A nanobody against the CUB domain of NAS-39

The surface covered by this nanobody is a face of beta strands, edged by loops, on a CUB domain of the Caenorhabditis elegans zinc metalloproteinase NAS-39. It offers aromatic and aliphatic side chains, accessible backbone groups and acidic residues at either side. All structures and binding outcomes here are computed predictions, not measurements.

The target sequence is: CGGYLKASNGSISSPNFPEMYPNSKTCIWEIEAPDGYHIFLNFTKFNVEGMKTECAYDYVKIGDSEKLCGEYHEALLFTTPRNRVRIEFSSDSSVERDGFFANFIAD

The starting nanobody is: QVQLQESGGGLVQPGGSLRLSCAASGDFDSLLVVGWYRQAPGHQRELVAVKLGRNYEIYTESVKGRFTISRDNARKMVYLQMNSLKPEDTAVYYCNAIGPGGRLNADSENGYWGQGTQVTVSS

Predicted structure:
């Protein structure tokens, strides 16, 4: 899981998606777009273990933003301040959920 | 800071059309995502349409082909053209937007939100 993505569109997901993600996993994506572009992320599925106000166990982190966890039944949209973003998924040693799926575009 | 104000809601018959307008004040040019969400009584607020940058639009499935989002940077306006309206489109419609590094979802306080405009589709 993870890797360097130099493309104007694509997708990322938790390992095993749409099945439950494994315990004790770290995935790191680096997405790069052309200079002057922003990256837009559309999480169409998101169910990561934790309380939304405190993601103490499992999380997704987009750039320098706060950690994300919990369950969202609607799309989560993110923009980036620049043409490059690091995205991290981390799961601890317990409790799995369905994970996440996100599309990205650069514009 | 940006402030958003919706207008153009009202009562319309099934099959009719409405155009919602969202006037922005402040730093409109910094906004990267503009969009419309709606909330019907007893339901969670849901995405209707969003425009990502210049070239990409996302619509919820039930409005594809009927609704069109557009953005006019010179006038600092966001529009939602709603055609072939159905009773199920009845809701309060909210204009929203986010800038660089922003996050947006239906229950988020992040980004900018208008006060909402009521659309009622009934015969």
């Amino acid at each position: 899981c993870g890797g360097y993505l130099k493309a104007s569109n694509g997708s990322i997901s938790s390992p095993n998606f749409p099945e439950m993600y494994p315990n004790s996993k770290t995935c790191i994506w680096e997405i790069e777009a052309p200079d002057g572009y922003h990256i837009f992320l559309n999480f169409t599925k998101f169910n990561v273990e934790g309380m939304k106000t405190e993601c103490a166990y499992d999380y997704v982190k987009i750039g320098d933003s706060e950690k994300l966890c919990g369950e969202y039944h609607e799309a989560l949209l993110f923009t980036t301040p620049r043409n490059r973003v690091r995205i991290e998924f981390s799961s601890d040693s317990s409790v799995e959920r369905d994970g996440f799926f996100a599309n990205f575009i650069a514009d | 800071q940006v402030q958003l104000q919706e207008s153009g809601g009202g009562l319309v018959q099934p099959g009719g059309s409405l155009r919602l307008s969202c006037a922005a004040s402040g730093d409109f040019d910094s906004l990267l995502v503009v969009g419309w969400y709606r909330q019907a009584p007893g339901h969670q607020r849901e995405l209707v349409a969003v425009k990502l940058g210049r070239n990409y639009e996302i619509y919820t499935e039930s409005v594809k082909g009927r609704f069109t989002i557009s953005r006019d940077n010179a006038r600092k306006m966001v529009y939602l053209q709603m055609n072939s309206l159905k009773p199920e489109d009845t809701a309060v419609y909210y204009c929203n937007a986010i800038g660089p590094g922003g996050r947006l979802n239906a229950d988020s306080e992040n980004g900018y939100w208008g006060q909402g405009t009521q659309v009622t589709v009934s015969s």

Numbering runs sequentially along each chain, without an antibody scheme. Residues belong to the binder unless assigned to the target; both chains have a D107.

At the start, CDR1 rests on target H38, F40 and T79, and CDR2 reaches target F40, I105 and D107. CDR3 forms backbone hydrogen bonds with target L77 and T79 and extends to target Y72 and E74. Each round mutates the best design so far, called the template, and is compared with it.

Round 1 combines L32->N in CDR1 with G101->N and N105->F in CDR3, and ranks far lower. In the template, L32 lies against target H38, F40 and T79, G101 hydrogen-bonds to target T79, and N105 to target E74. The mutant has no reliably predicted binding mode. Lost nonpolar contact, a constrained backbone or a missing hydrogen-bond donor could each contribute.

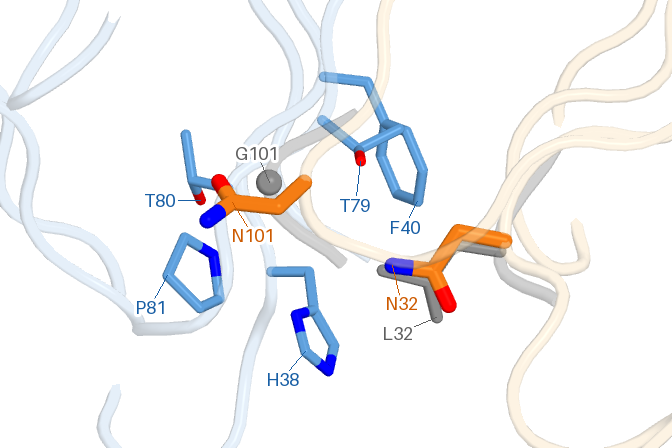
L32->N and G101->N near target H38, F40 and T79, with old side chains gray, new ones orange and target residues blue. Here and below, any dashes link polar atoms that lie close in one sampled model; the text goes by what most predictions agree on, which may be fewer bonds.

Round 2 brings R54->N in CDR2 with G102->L and D107->R in CDR3. It also ranks far lower. N54 keeps a backbone hydrogen bond to target D107 but cannot form the arginine's salt bridge, and L102 loses the glycine's backbone pairing with target T79. R107 removes a negative charge from beside target E74, yet finds no lasting partner. These effects cannot be separated.

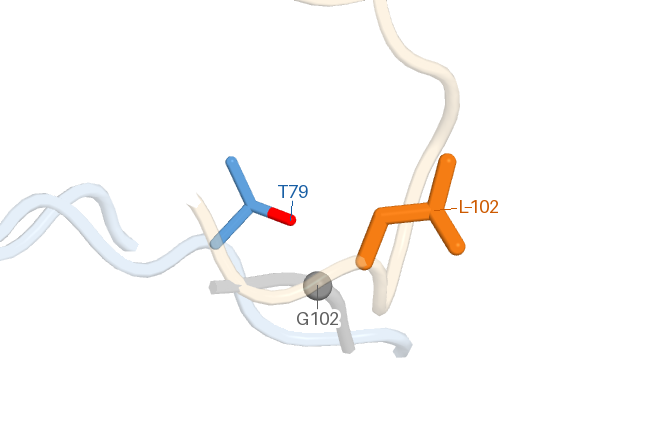
G102->L beside target T79.

With Y56->A in CDR2, round 3 ranks lower. The tyrosine lies against target I105 and D107, which alanine hardly reaches. L52 also loses target I105, and N55 a hydrogen bond to target D107, suggesting that the ring helps seat its neighbors.

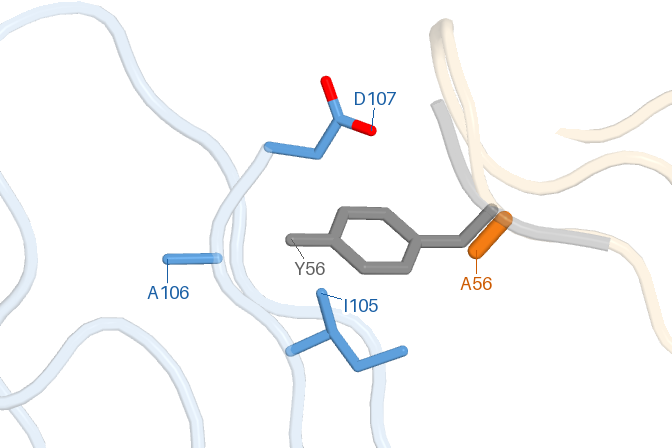
Y56->A near target I105 and D107.

The mutation in round 4 is G53->R, also in CDR2, and the design ranks higher. Glycine only grazes target F40 and D107. Arginine forms a salt bridge with that aspartate and hydrogen-bonds to it, including to its backbone. R54 gains contact with target Y37, though some nonpolar contacts elsewhere disappear. A long, positive side chain that engages both charge and backbone probably explains the gain. This design becomes the template.

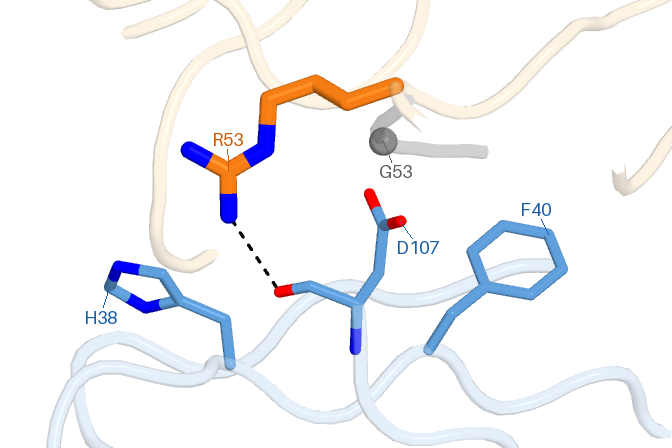
G53->R among target H38, F40 and D107.

Round 5 places arginine in CDR3, as G101->R, and ranks lower. The template's glycine hydrogen-bonds through its backbone to target T79 and T80. Arginine gives up those bonds and leans on target P81, which P100 no longer touches. A side chain here may prevent the close approach that backbone pairing needs.

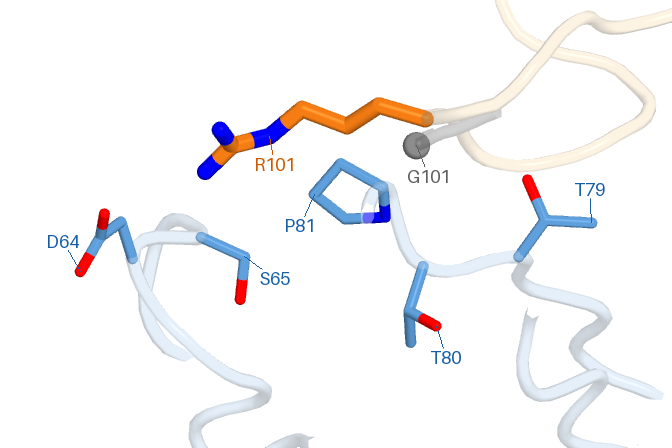
G101->R near target T79, T80 and P81.

A106->P in CDR3 ranks higher in round 6. Alanine has no persistent contact in the template, whereas the proline ring settles against target Y72 and E74. Framework residue R45 gains a salt bridge to target E74, I98 meets target T79, and G101 shifts its backbone pairing from target T80 to T79. Proline plausibly supplies both a contact surface and a stiffer loop. It joins R53 in the template.

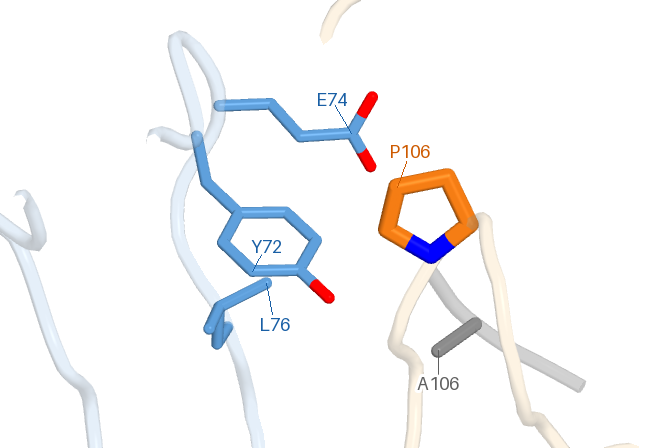
A106->P near target Y72, E74 and L76, with the old binder laid onto the new pose.

Round 7 changes adjacent CDR3 residues with G101->E, G102->L and R103->G, and ranks far lower. Both original glycines hydrogen-bond to target T79, but E101 only brushes it and L102 lies against target S65 instead. G103 takes up backbone pairing with target T79, while the arginine's contact with target F78 is gone. The loop appears to have slipped along the strand.

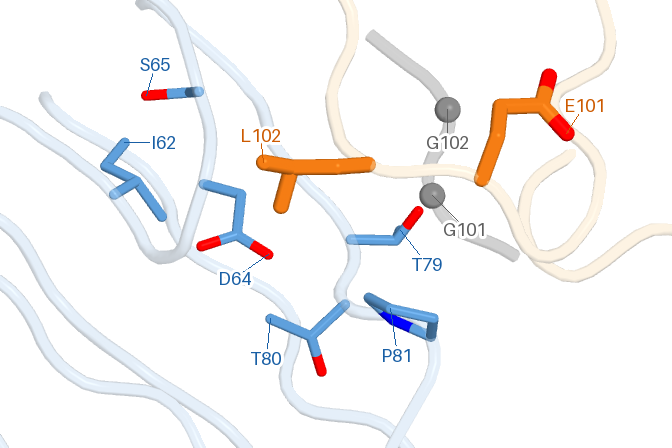
G101->E and G102->L near target S65, T79 and T80, with the old binder laid onto the new pose.

In round 8, L52->N and Y56->L in CDR2, together with L104->F in CDR3, rank far lower. The template's L52 covers target F40, I105 and D107, Y56 touches target I105, and L104 both contacts and pairs with target L77. No dependable pose emerges for the mutant. Polar asparagine seems ill suited to that largely nonpolar patch, but it is not tested alone.

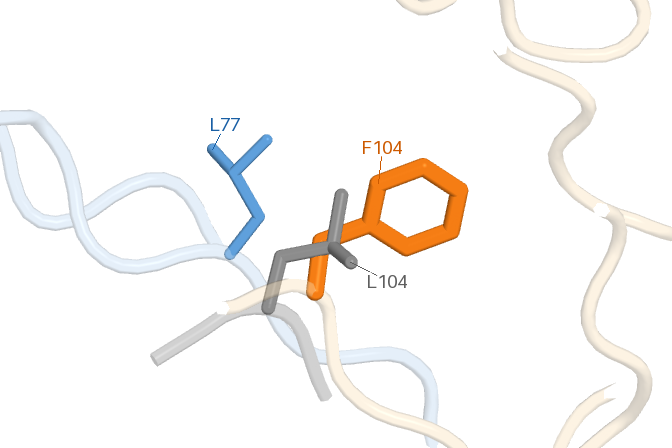
L104->F beside target L77.

Round 9 makes L32->I in CDR1 and ranks about level with the template. Both isomers lie against target H38 and T79, so the site seems to tolerate either branching pattern. The template keeps leucine.

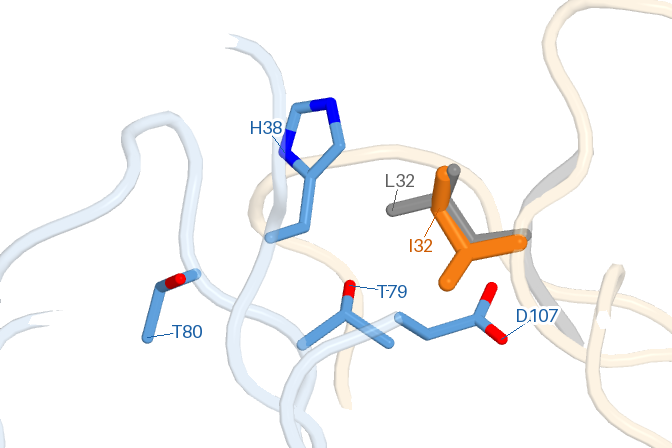
L32->I near target H38 and T79.

N110->Y, late in CDR3, ranks lower in round 10. Neither residue holds a contact with the target. However, N105 and P106 leave target Y72, the R45 salt bridge breaks, and the negative framework residue E46 comes close to target E74. The larger side chain may act indirectly, by repositioning the loop.

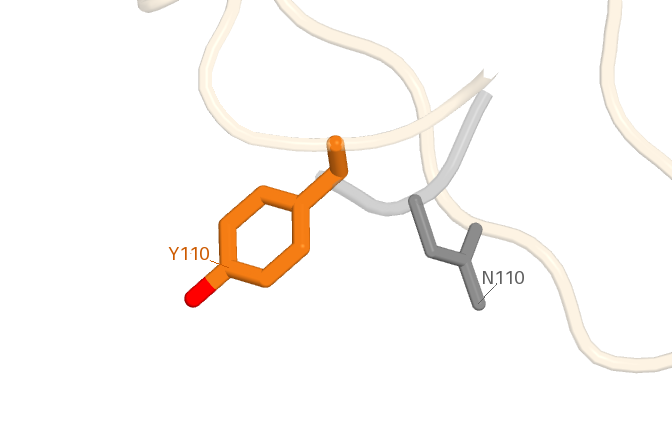
N110->Y, with no target residue close enough to draw.

Round 11 alters the next position with G111->A and likewise ranks lower. Again, neither residue engages the target. N105 loses target L76, P106 loses target E74, and binder D107 loses a salt bridge to target K52. Adding a methyl group may change the backbone shapes available to this part of CDR3.

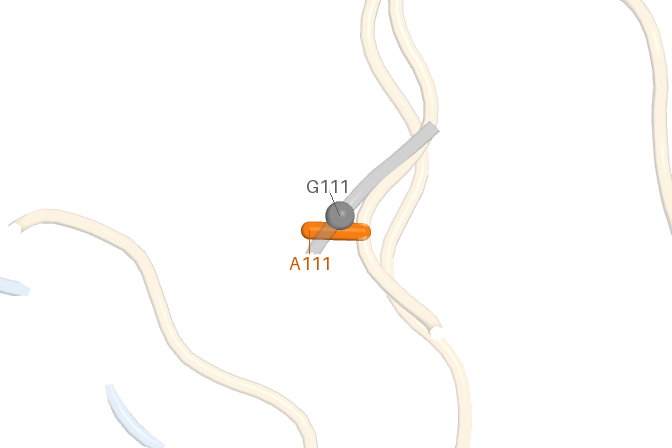
G111->A, with no target residue close enough to draw.

For round 12 the mutation is G99->P in CDR3, and the result ranks far lower. Proline retains the backbone hydrogen bond to target T79. I98 gains target L77 and G101 pairs with target T80, while R45 loses target E74 and N105 loses contact with target Y72. These modest exchanges do not readily explain so large a drop.

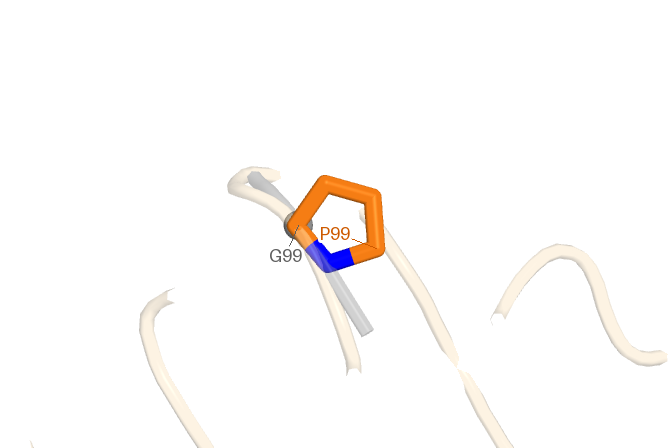
G99->P, with no target residue close enough to draw.

Round 13, I98->M in CDR3, ranks lower. Isoleucine touches target T79, and the longer methionine reaches target F78 as well. Farther along, N105 and P106 lose contact with target Y72, and the R45 salt bridge disappears. The extra local contact may come at the expense of the rest of the loop.

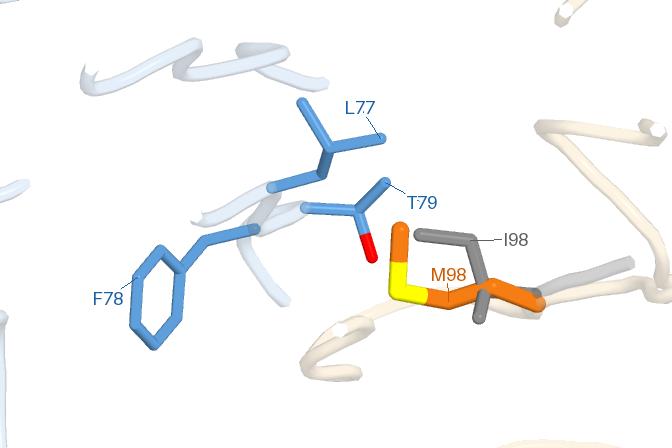
I98->M near target L77, F78 and T79.

R53->F in CDR2, with L104->I and P106->R in CDR3, ranks far lower in round 14. F53 keeps a backbone hydrogen bond to target D107 but loses the salt bridge. I104 preserves the leucine's hold on target L77 and adds target T79. R106 scarcely meets target E74 despite their opposite charges, and lacks the proline's contact with target Y72. Removing both earlier gains is a likely cause, though the individual shares are unknown.

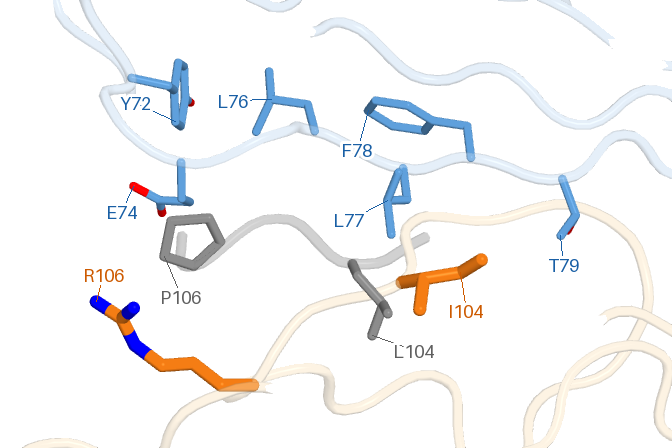
L104->I and P106->R near target Y72, E74, L77 and T79.

Round 15 joins R53->G and Y56->H in CDR2 with N110->Y in CDR3, and ranks lower. Glycine surrenders the arginine's salt bridge and hydrogen bonds to target D107. Histidine maintains the tyrosine's contact with target I105, and Y110 only skims target E66. The result agrees with rounds 4 and 10 and says little about histidine itself.

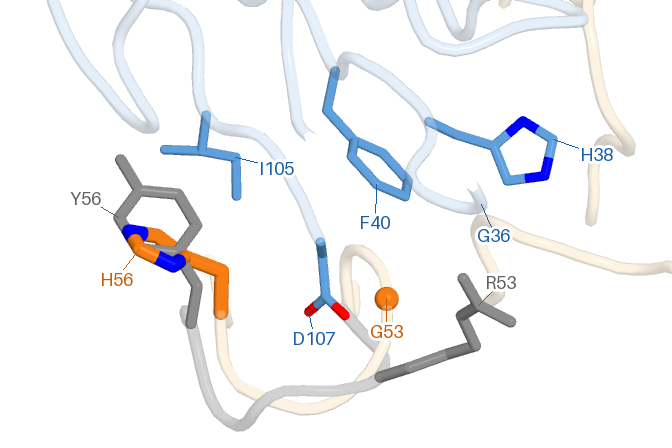
R53->G and Y56->H near target F40, I105 and D107.

Round 16 combines L32->I in CDR1 with G99->P and G111->A in CDR3, and ranks higher. Direct contacts persist: I32 lies against target H38 and T79, P99 hydrogen-bonds to target T79, and A111 has no lasting partner. I98 gains target L77, but it also does so in round 12, so this cannot explain the reversal. Singly, these mutations rank level, far lower and lower, respectively. Together they may permit a loop shape that none supports alone. All three enter the template.

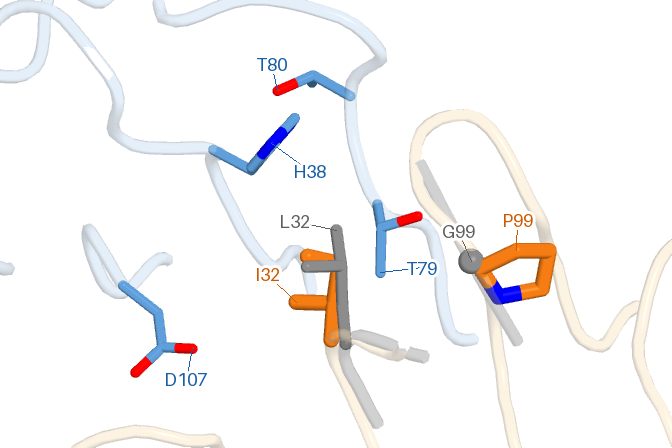
L32->I and G99->P, with target H38, T79 and T80.

With R54->M in CDR2 and P100->Q and R103->I in CDR3, round 17 ranks far lower. M54 keeps a backbone hydrogen bond to target D107, but loses the arginine's bond to that residue's backbone and its contact with target Y37. Q100 and I103 still touch target H38 and F78, respectively, while I32, L52 and I98 each lose nonpolar contact. Lost charge or lost rigidity could be responsible.

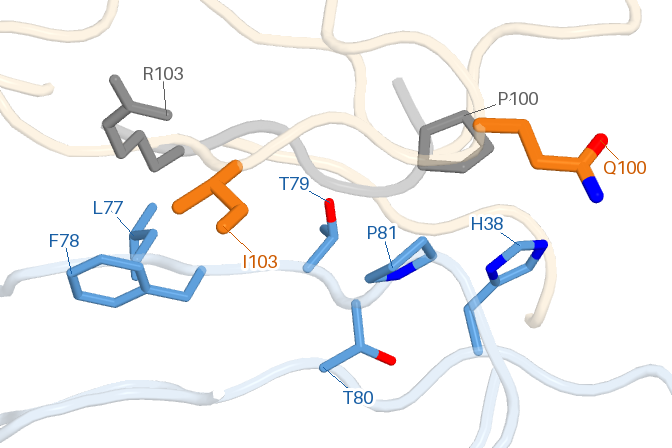
P100->Q and R103->I near target H38, F78 and T79.

The best design overall comes from round 16 and carries L32->I, G53->R, G99->P, A106->P and G111->A. It ranks far higher than the start, and its interface is predicted with confidence.

Its sequence is: QVQLQESGGGLVQPGGSLRLSCAASGDFDSLIVVGWYRQAPGHQRELVAVKLRRNYEIYTESVKGRFTISRDNARKMVYLQMNSLKPEDTAVYYCNAIPPGGRLNPDSENAYWGQGTQVTVSS

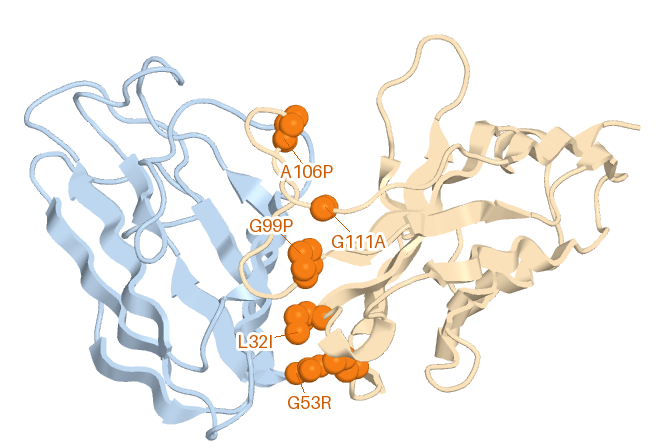
The final complex, with the target pale blue, the binder pale orange and side chains that differ from the start shown as orange spheres.

On this target, the predictions favor a CDR3 that pairs its backbone with the target strand from L77 to T80. Glycine suits 101, and probably 102, which is changed only in combinations. I98 and L104 supply aliphatic contact along that strand, while P100 and R103 rest on target H38 and F78. Proline at 106 suits target Y72 and E74, with N105 and binder D107 adding hydrogen bonds to the tyrosine.

Across the face, the predictions favor arginine at 53 against target D107, supported by R54. Nonpolar V33, L52 and I58 cover target F40, tyrosine is preferred to alanine at 56 beside target I105, and either leucine or isoleucine serves at 32.

The predictions disfavor bulky side chains in the glycine pair, methionine at 98, tyrosine at 110 and loss of the CDR2 arginines, though R54 is never changed alone. Proline at 99 and alanine at 111 are favored only when introduced together with I32, so even positions with little side-chain contact need to be judged with the rest of the loop.